User: What surface does this nanobody cover on its target, the thiamine-binding protein from Yimella sp. cx-51?

Target: MLFAFSVAPSTTDDPDGSVSEAVAEALRVVQSSGLPYELGSMFTTIEGEWDECMEVIKQATEAVGRYSPRVGLVVKADIRPGHTGQITAKVARVQERLAQSE

Starting nanobody: QVQLQESGGGLVQAGGSLRLSCTVSGRTYDDNPMGWFRQAAGKGREFVAAMASLLDRTYHTDSVKGRFTISKDSAKNTMYLQMNSLKPEDTAVYYCAHMGLGPSVLDPEFYANWGQGTQVTVSS

This is the structural model for those sequences.
């Protein structure tokens, strides 16, 4: 299963420093999970089973909550039970096609 | 700096067992994943197993599933690899490693710190 999420503090009291620190703490949660992930410009995508992905998203949200009393969360999921390696396989196929055109 | 030291390697007959240990020390100890890799003579480093602490999640390569078990003792800052039902093809230098930043526990490129390795030899 793939879960794309975006988490950010909603308060504007500290417009520069605490947003960067809040995002960094959320990414540390994702890194410590060991789940495959991809950092996008708007969303972080993680791959795993339902309960493990939702727990990572919960803890990432809580990490941002240490920097703000109000937190925005958006989640999009591609629910495909038993499918794995989708992040890695997608990148590998593009790289193979690019290598073949050289 | 994070420092890693393996121990527990040796010579064992096929079907036997060994337990490898990896002691972790250093000023900055984070919750990033840790892994075991192995390198047979004339080959590259191969993923064996990894552990991520956030969800107590473990990963094993298919050839060792059901035979090898990764675990840790947080009080001792030590990671273990219990190796059962050893085969001659398990013969290699085994390395423990501490992950840096990166999206996959399987890829040695994302591991920032490595131990010196311990030899495991399985005779037929």
């Amino acid at each position: 299963m793939l879960f794309a999420f975006s988490v950010a503090p909603s308060t504007t009291d500290d417009p520069d420093g605490s947003v960067s620190e809040a995002v960094a703490e959320a990414l540390r949660v994702v890194q410590s999970s060991g789940l495959p992930y991809e950092l996008g410009s708007m969303f972080t995508t993680i791959e795993g089973e339902w309960d493990e992905c939702m727990e990572v998203i919960k803890q990432a949200t809580e990490a941002v909550g240490r920097y703000s009393p109000r937190v925005g969360l958006v989640v999009k999921a591609d629910i495909r039970p038993g499918h794995t390696g989708q992040i890695t396989a997608k990148v590998a196929r593009v790289q193979e096609r690019l290598a073949q055109s050289e | 700096q994070v420092q890693l030291q393996e121990s527990g390697g040796g010579l064992v007959q096929a079907g036997g067992s060994l337990r490898l240990s990896c002691t972790v020390s250093g000023r900055t100890y984070d919750d990033n994943p840790m892994g075991w890799f192995r390198q047979a003579a004339g080959k590259g480093r191969e993923f064996v197993a990894a552990m991520a602490s956030l969800l107590d999640r473990t990963y094993h390569t298919d050839s060792v599933k059901g035979r090898f078990t990764i675990s840790k003792d947080s009080a001792k800052n030590t990671m273990y690899l219990q190796m059962n039902s050893l085969k001659p093809e398990d013969t290699a230098v085994y390395y423990c490693a501490h992950m840096g930043l990166g999206p996959s526990v399987l890829d040695p490129e994302f591991y920032a710190n490595w131990g010196q390795g311990t030899q495991v030899t399985v005779s037929s």

Expert: It covers the end of a target helix around Q31 to S33, the following loop at G34 and L35, the strand residue Y37, and a second helix bearing E52, E55 and Q59. Numbering runs sequentially along each chain, without an antibody scheme. All structures and binding effects here are model predictions, so experiments might show something different. Each variant is compared with its parent, the best design so far.

User: Does D31L with L101H disrupt the binder's association with the target?

Expert: Yes, predicted association suffers, so the parent stays. Binder L101 in CDR3 rests against target Q31, while D31 in CDR1 only grazes target S32. The variant cannot be placed reliably on the target. A more polar histidine may replace leucine's packing poorly, but either change could be responsible.

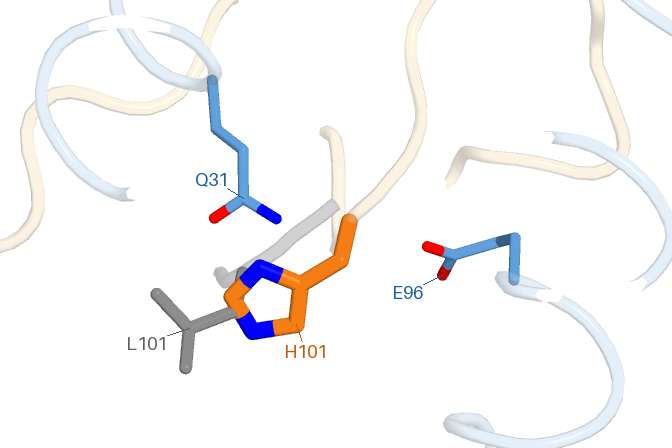
L101H near target Q31 and E96, with the old side chain gray, the new one orange and target residues blue. Each close-up shows one of several predicted models, with close polar atoms joined by dashes; the text goes by what most predictions agree on, which may be fewer bonds.

User: S53F: keep or toss, binding-wise?

Expert: Keep; predicted binding improves, and this becomes the parent. In CDR2, serine and phenylalanine alike just brush target S32. Elsewhere, binder R57 gains packing against target E52, while binder A52 and Y59 lose theirs against target S33 and G34. These contacts do not clearly explain the gain.

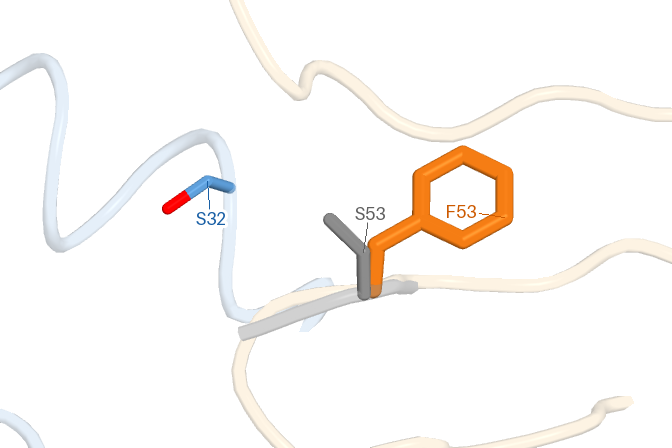
S53F beside target S32.

User: Is the version with L54S and V105H a better binder than the parent?

Expert: No, it is predicted to be far poorer. Binder L54 in CDR2 nestles against target S32, S33 and Q59, with a backbone hydrogen bond to that S32, and V105 in CDR3 covers target G34. The variant has no dependable pose. Replacing both nonpolar side chains with polar ones probably removes useful packing, though their shares are unknown.

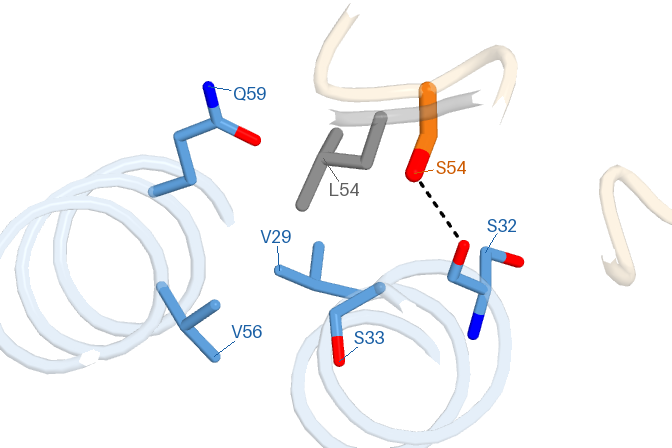
L54S among target V29, S32, S33, V56 and Q59.

User: Claim: the P33S variant binds better than the parent. Agree or disagree?

Expert: Disagree; it is expected to bind much worse. Binder P33 in CDR1 only skims target Q31, S32 and G34, yet with serine no convincing complex emerges. Proline restricts the backbone, so its value may lie in holding the loop's shape.

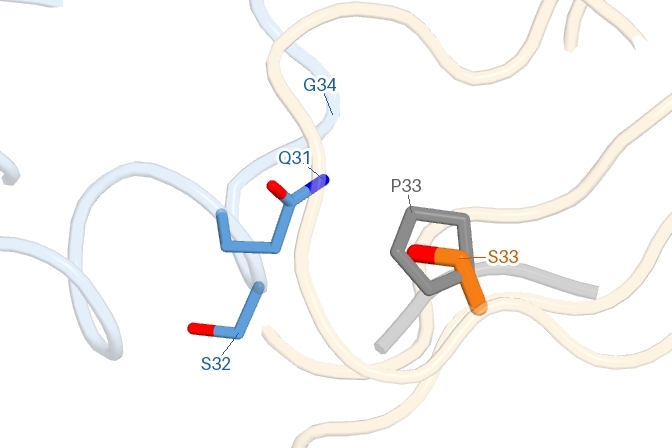
P33S laid onto the parent's pose, near target Q31, S32 and G34.

User: Would the binder bind better or worse after M99L and L101N?

Expert: Worse, according to the prediction. Both CDR3 residues lightly touch target Q31 in the parent, and L101 also grazes target Y37. The variant's placement is uncertain. Asparagine may be too polar here, but such faint contacts explain little, and M99L could contribute.

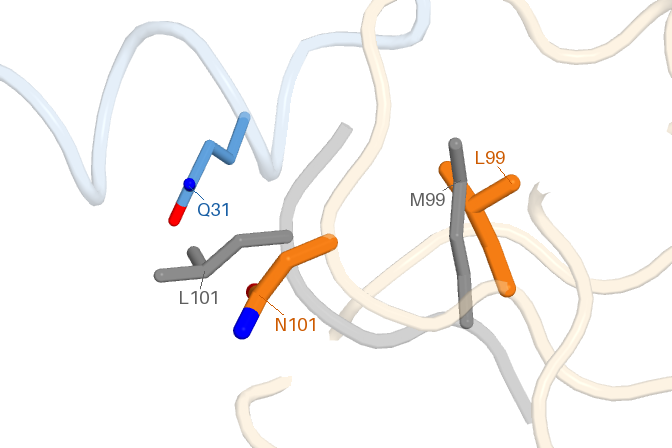
L101N and M99L beside target Q31.

User: Say what L101S with G102T does to the interaction.

Expert: It greatly loosens the modelled interaction. The backbone of binder G102 hydrogen-bonds to target Q31 and Y37, and the variant finds no reliable pose. Threonine's branched side chain may prevent the close approach that glycine allows, while serine at 101 gives up nonpolar surface. The effects cannot be separated.

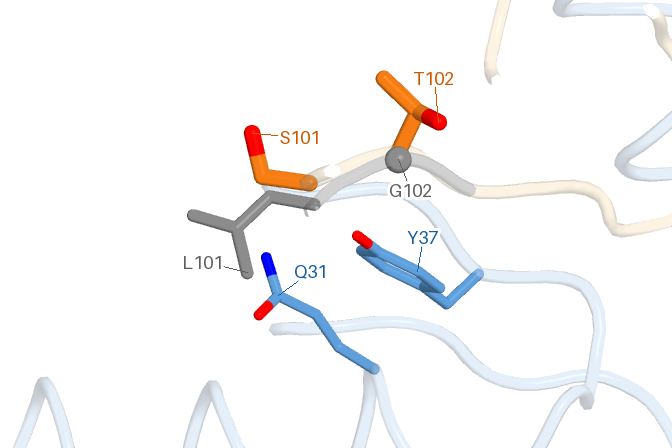
L101S and G102T near target Q31 and Y37.

User: Does L54I disrupt association with the target?

Expert: Yes, severely in the prediction. Leucine fits against target S32, S33 and Q59, whereas isoleucine leaves the binder without a trustworthy placement. The two share size and nonpolar character, but isoleucine branches next to the backbone. Together with the variant containing L54S, this suggests that leucine's particular shape matters.

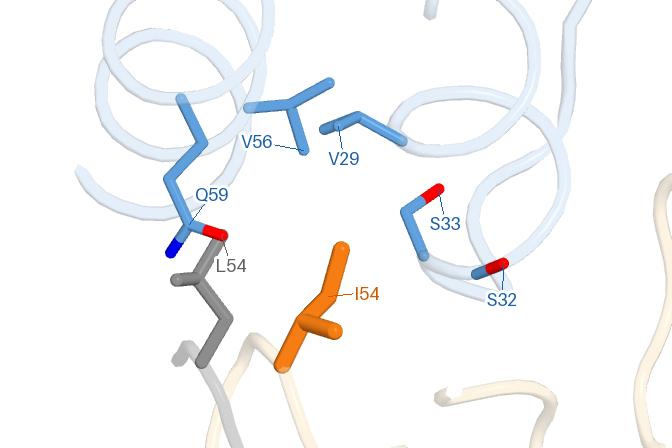
L54I among target V29, S32, S33, V56 and Q59.

User: P33Q with F53H: keep or toss?

Expert: Toss; computed binding worsens sharply. Both binder residues make only glancing contact around target S32, and the variant's pose is unresolved. Since P33S alone is also damaging, losing proline is a plausible cause, although this variant removes the favorable F53 too.

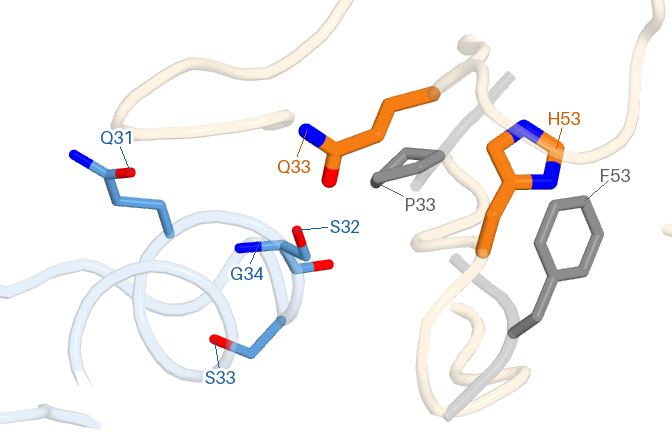
P33Q and F53H near target Q31, S32, S33 and G34.

User: Is the version with G100A and P103I a better binder than the parent?

Expert: No, its predicted binding is much poorer. Binder P103 lies against target Y37, and their backbones share a hydrogen bond, while binder G100 just reaches target Q31. No clear pose remains. Glycine permits unusual backbone angles and proline limits them, so either replacement might reshape this CDR3 turn.

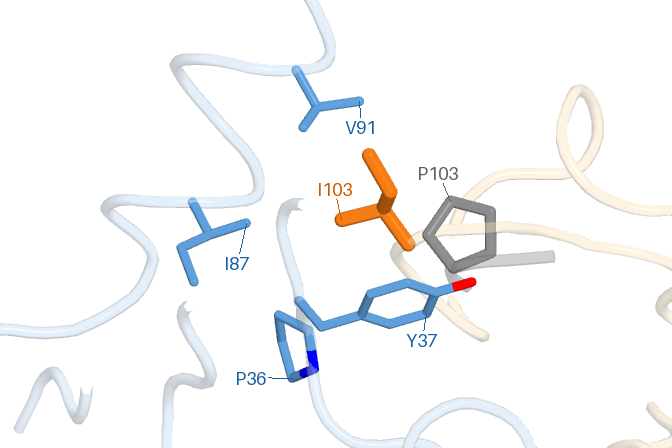
P103I with target P36, Y37, I87 and V91.

User: Claim: the variant with N32F and L101F binds better than the parent. Agree or disagree?

Expert: Agree, it is predicted to bind better, and both changes join S53F in the parent. In CDR1, binder F32 keeps asparagine's contact with target Q31 and adds target R28. Binder F101 packs against target L27, R28 and Q31, where leucine made little contact, and binder L55 gains target L35. The rings plausibly cover nonpolar parts of the helix, including the carbon stems of arginine and glutamine, but neither change earns the credit alone.

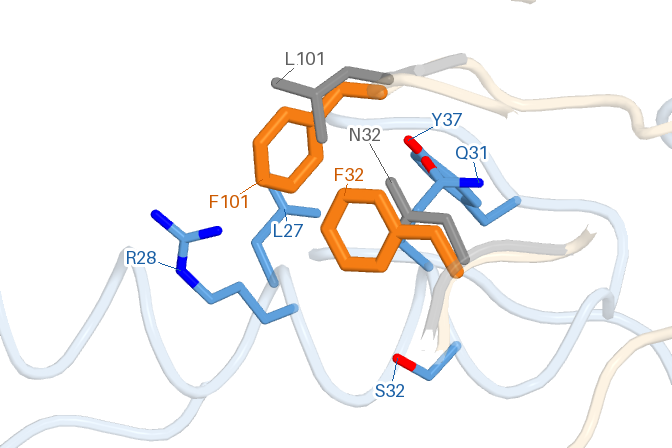
L101F and N32F with target L27, R28, Q31, S32 and Y37.

User: Would binding be better or worse after F101W?

Expert: Neither, it is expected to be similar, so F101 stays. Tryptophan covers the same target residues, L27, R28 and Q31. The backbone of binder D31 gains a hydrogen bond to target S32, while binder L55 loses its packing against target L35. The larger ring apparently offers no net benefit.

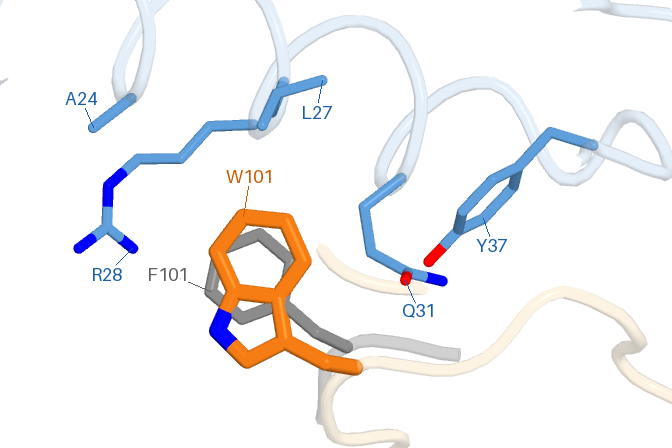
F101W with target A24, L27, R28, Q31 and Y37.

User: Say what L55Y does to the interaction.

Expert: It loosens the predicted interaction greatly. Binder L55 in CDR2 sits among target S33, L35, E52, E55 and V56. Tyrosine keeps only the last two and adds a hydrogen bond to target Q59. It seems too long for the niche between loop and helix, and the new bond apparently cannot repay the lost packing.

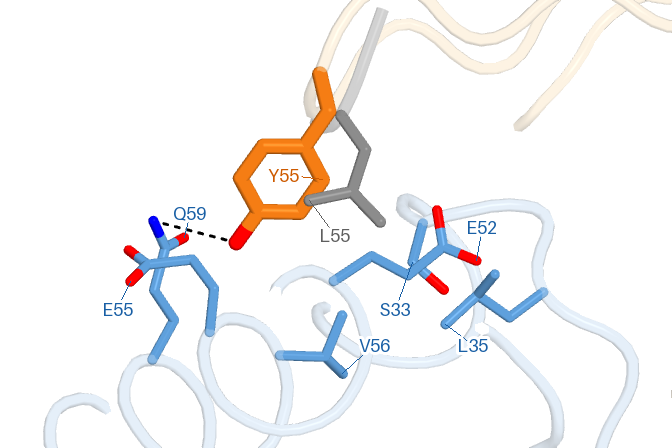
L55Y among target S33, L35, E52, E55, V56 and Q59.

User: Does A52L disrupt the association?

Expert: Yes, modelled association is badly disrupted. This CDR2 alanine hardly meets target S32, S33 and G34. Leucine presses on the latter two, and the pose shifts. Binder F32 and P33 gain packing against target S32, but binder L54 loses its packing and backbone bond there, and binder R57 loses target L35. The extra bulk probably pushes CDR2 out of its seat.

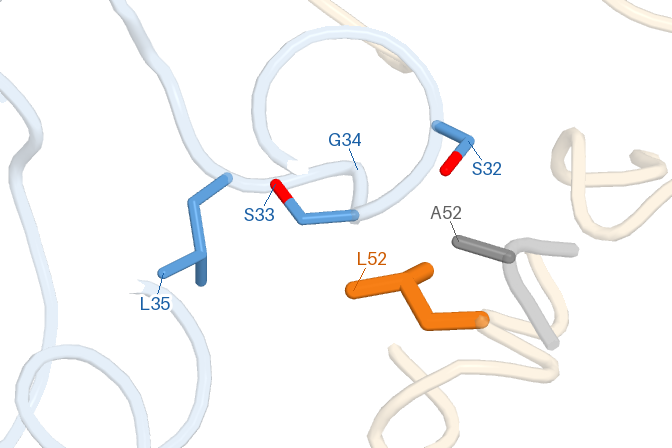
A52L beside target S32, S33, G34 and L35.

User: Y29E with R57K: keep or toss?

Expert: Keep; computed binding improves, and both enter the parent. Like arginine, lysine at CDR2 position 57 lies against target L35 and E52 and forms a salt bridge with that glutamate. Binder position 29 in CDR1 has no persistent target contact before or after. The contacts reveal neither why the pair helps nor which change matters.

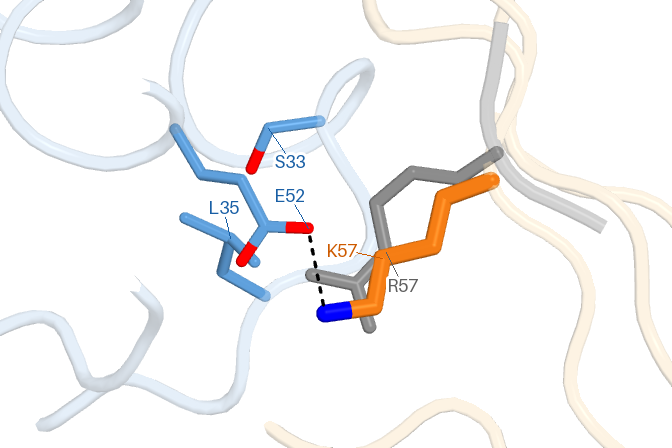
R57K near target S33, L35 and E52.

User: Is the version with F32Q and D107H a better binder than the parent?

Expert: No, it is predicted to be poorer. Binder Q32 keeps target Q31 and hydrogen-bonds to target S32, but both it and binder F101 lose target R28. Binder L54 gains target V29, and H107 in CDR3 grazes target T88, where aspartate had no stable contact. Uncovering target R28 is a plausible cost, though D107H may contribute.

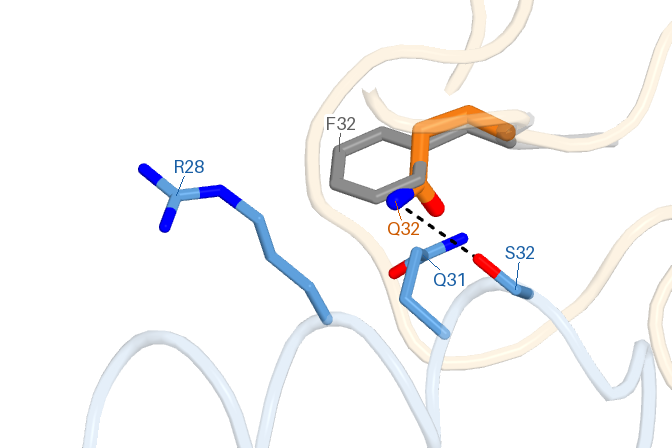
F32Q beside target R28, Q31 and S32.

User: Claim: the variant with F101M and E109D binds better than the parent. Agree or disagree?

Expert: Disagree; predicted binding is about equal, and the parent stays. Methionine keeps target Q31 but gives up target L27 and R28, while binder G100 gains a backbone hydrogen bond to that Q31. Binder position 109 in CDR3 makes no lasting contact either way. The new bond may offset the lost packing, so a ring at 101 appears dispensable here.

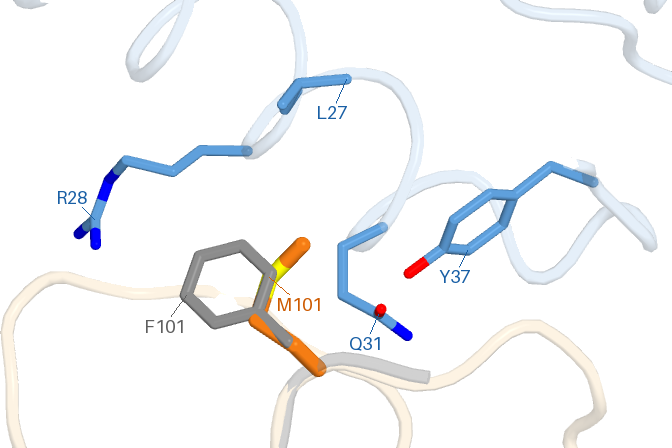
F101M with target L27, R28, Q31 and Y37.

User: Would the binder bind better or worse after P103M and S104Y?

Expert: Far worse, by prediction. Binder P103 provides packing and a backbone bond to target Y37, whereas its neighbor S104 has no consistent contact. The variant cannot be confidently positioned. Both variants lacking P103 fare badly, which points to the proline, although each carries a second change.

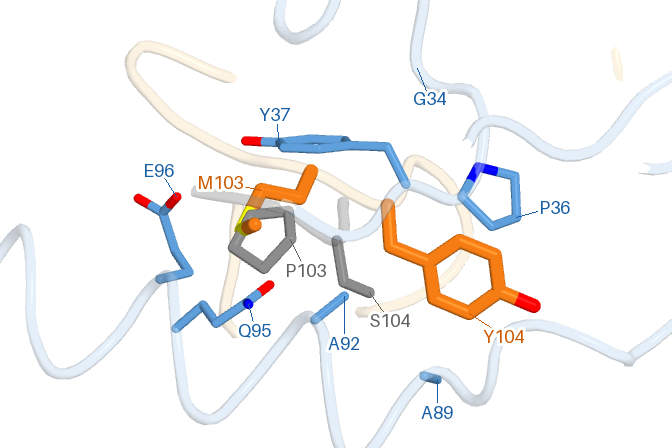
P103M and S104Y with target residues including G34, P36 and Y37.

User: Which design comes out best, and what does this target want from a binder?

Expert: The best carries Y29E, N32F, S53F, R57K and L101F. It is predicted to bind far better than the start, with moderate confidence in the modelled interface.

Final nanobody: QVQLQESGGGLVQAGGSLRLSCTVSGRTEDDFPMGWFRQAAGKGREFVAAMAFLLDKTYHTDSVKGRFTISKDSAKNTMYLQMNSLKPEDTAVYYCAHMGFGPSVLDPEFYANWGQGTQVTVSS

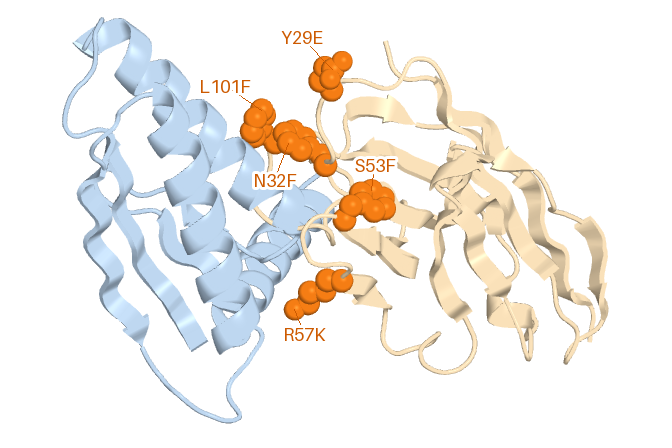
The whole final complex, with the target pale blue, the binder pale orange and side chains that differ from the start as orange spheres.

The predictions favor nonpolar cover over the target helix around R28 and Q31, supplied by binder F32 and F101, with tryptophan or methionine apparently tolerated at 101. In CDR2, they favor leucines at 54 and 55 between the target helices, and a positive side chain at 57 facing target E52. Binder F53 helps for unclear reasons. Binder G102 and P103 provide backbone hydrogen bonds to target Y37, while binder Y59 and V105 cover target G34.

They argue against added bulk at binder 52, isoleucine at 54, tyrosine at 55 and replacing P33. From paired changes only, they also discourage small or polar residues at 101 and replacing G102 or P103. A new contact is not enough when it costs the existing close fit.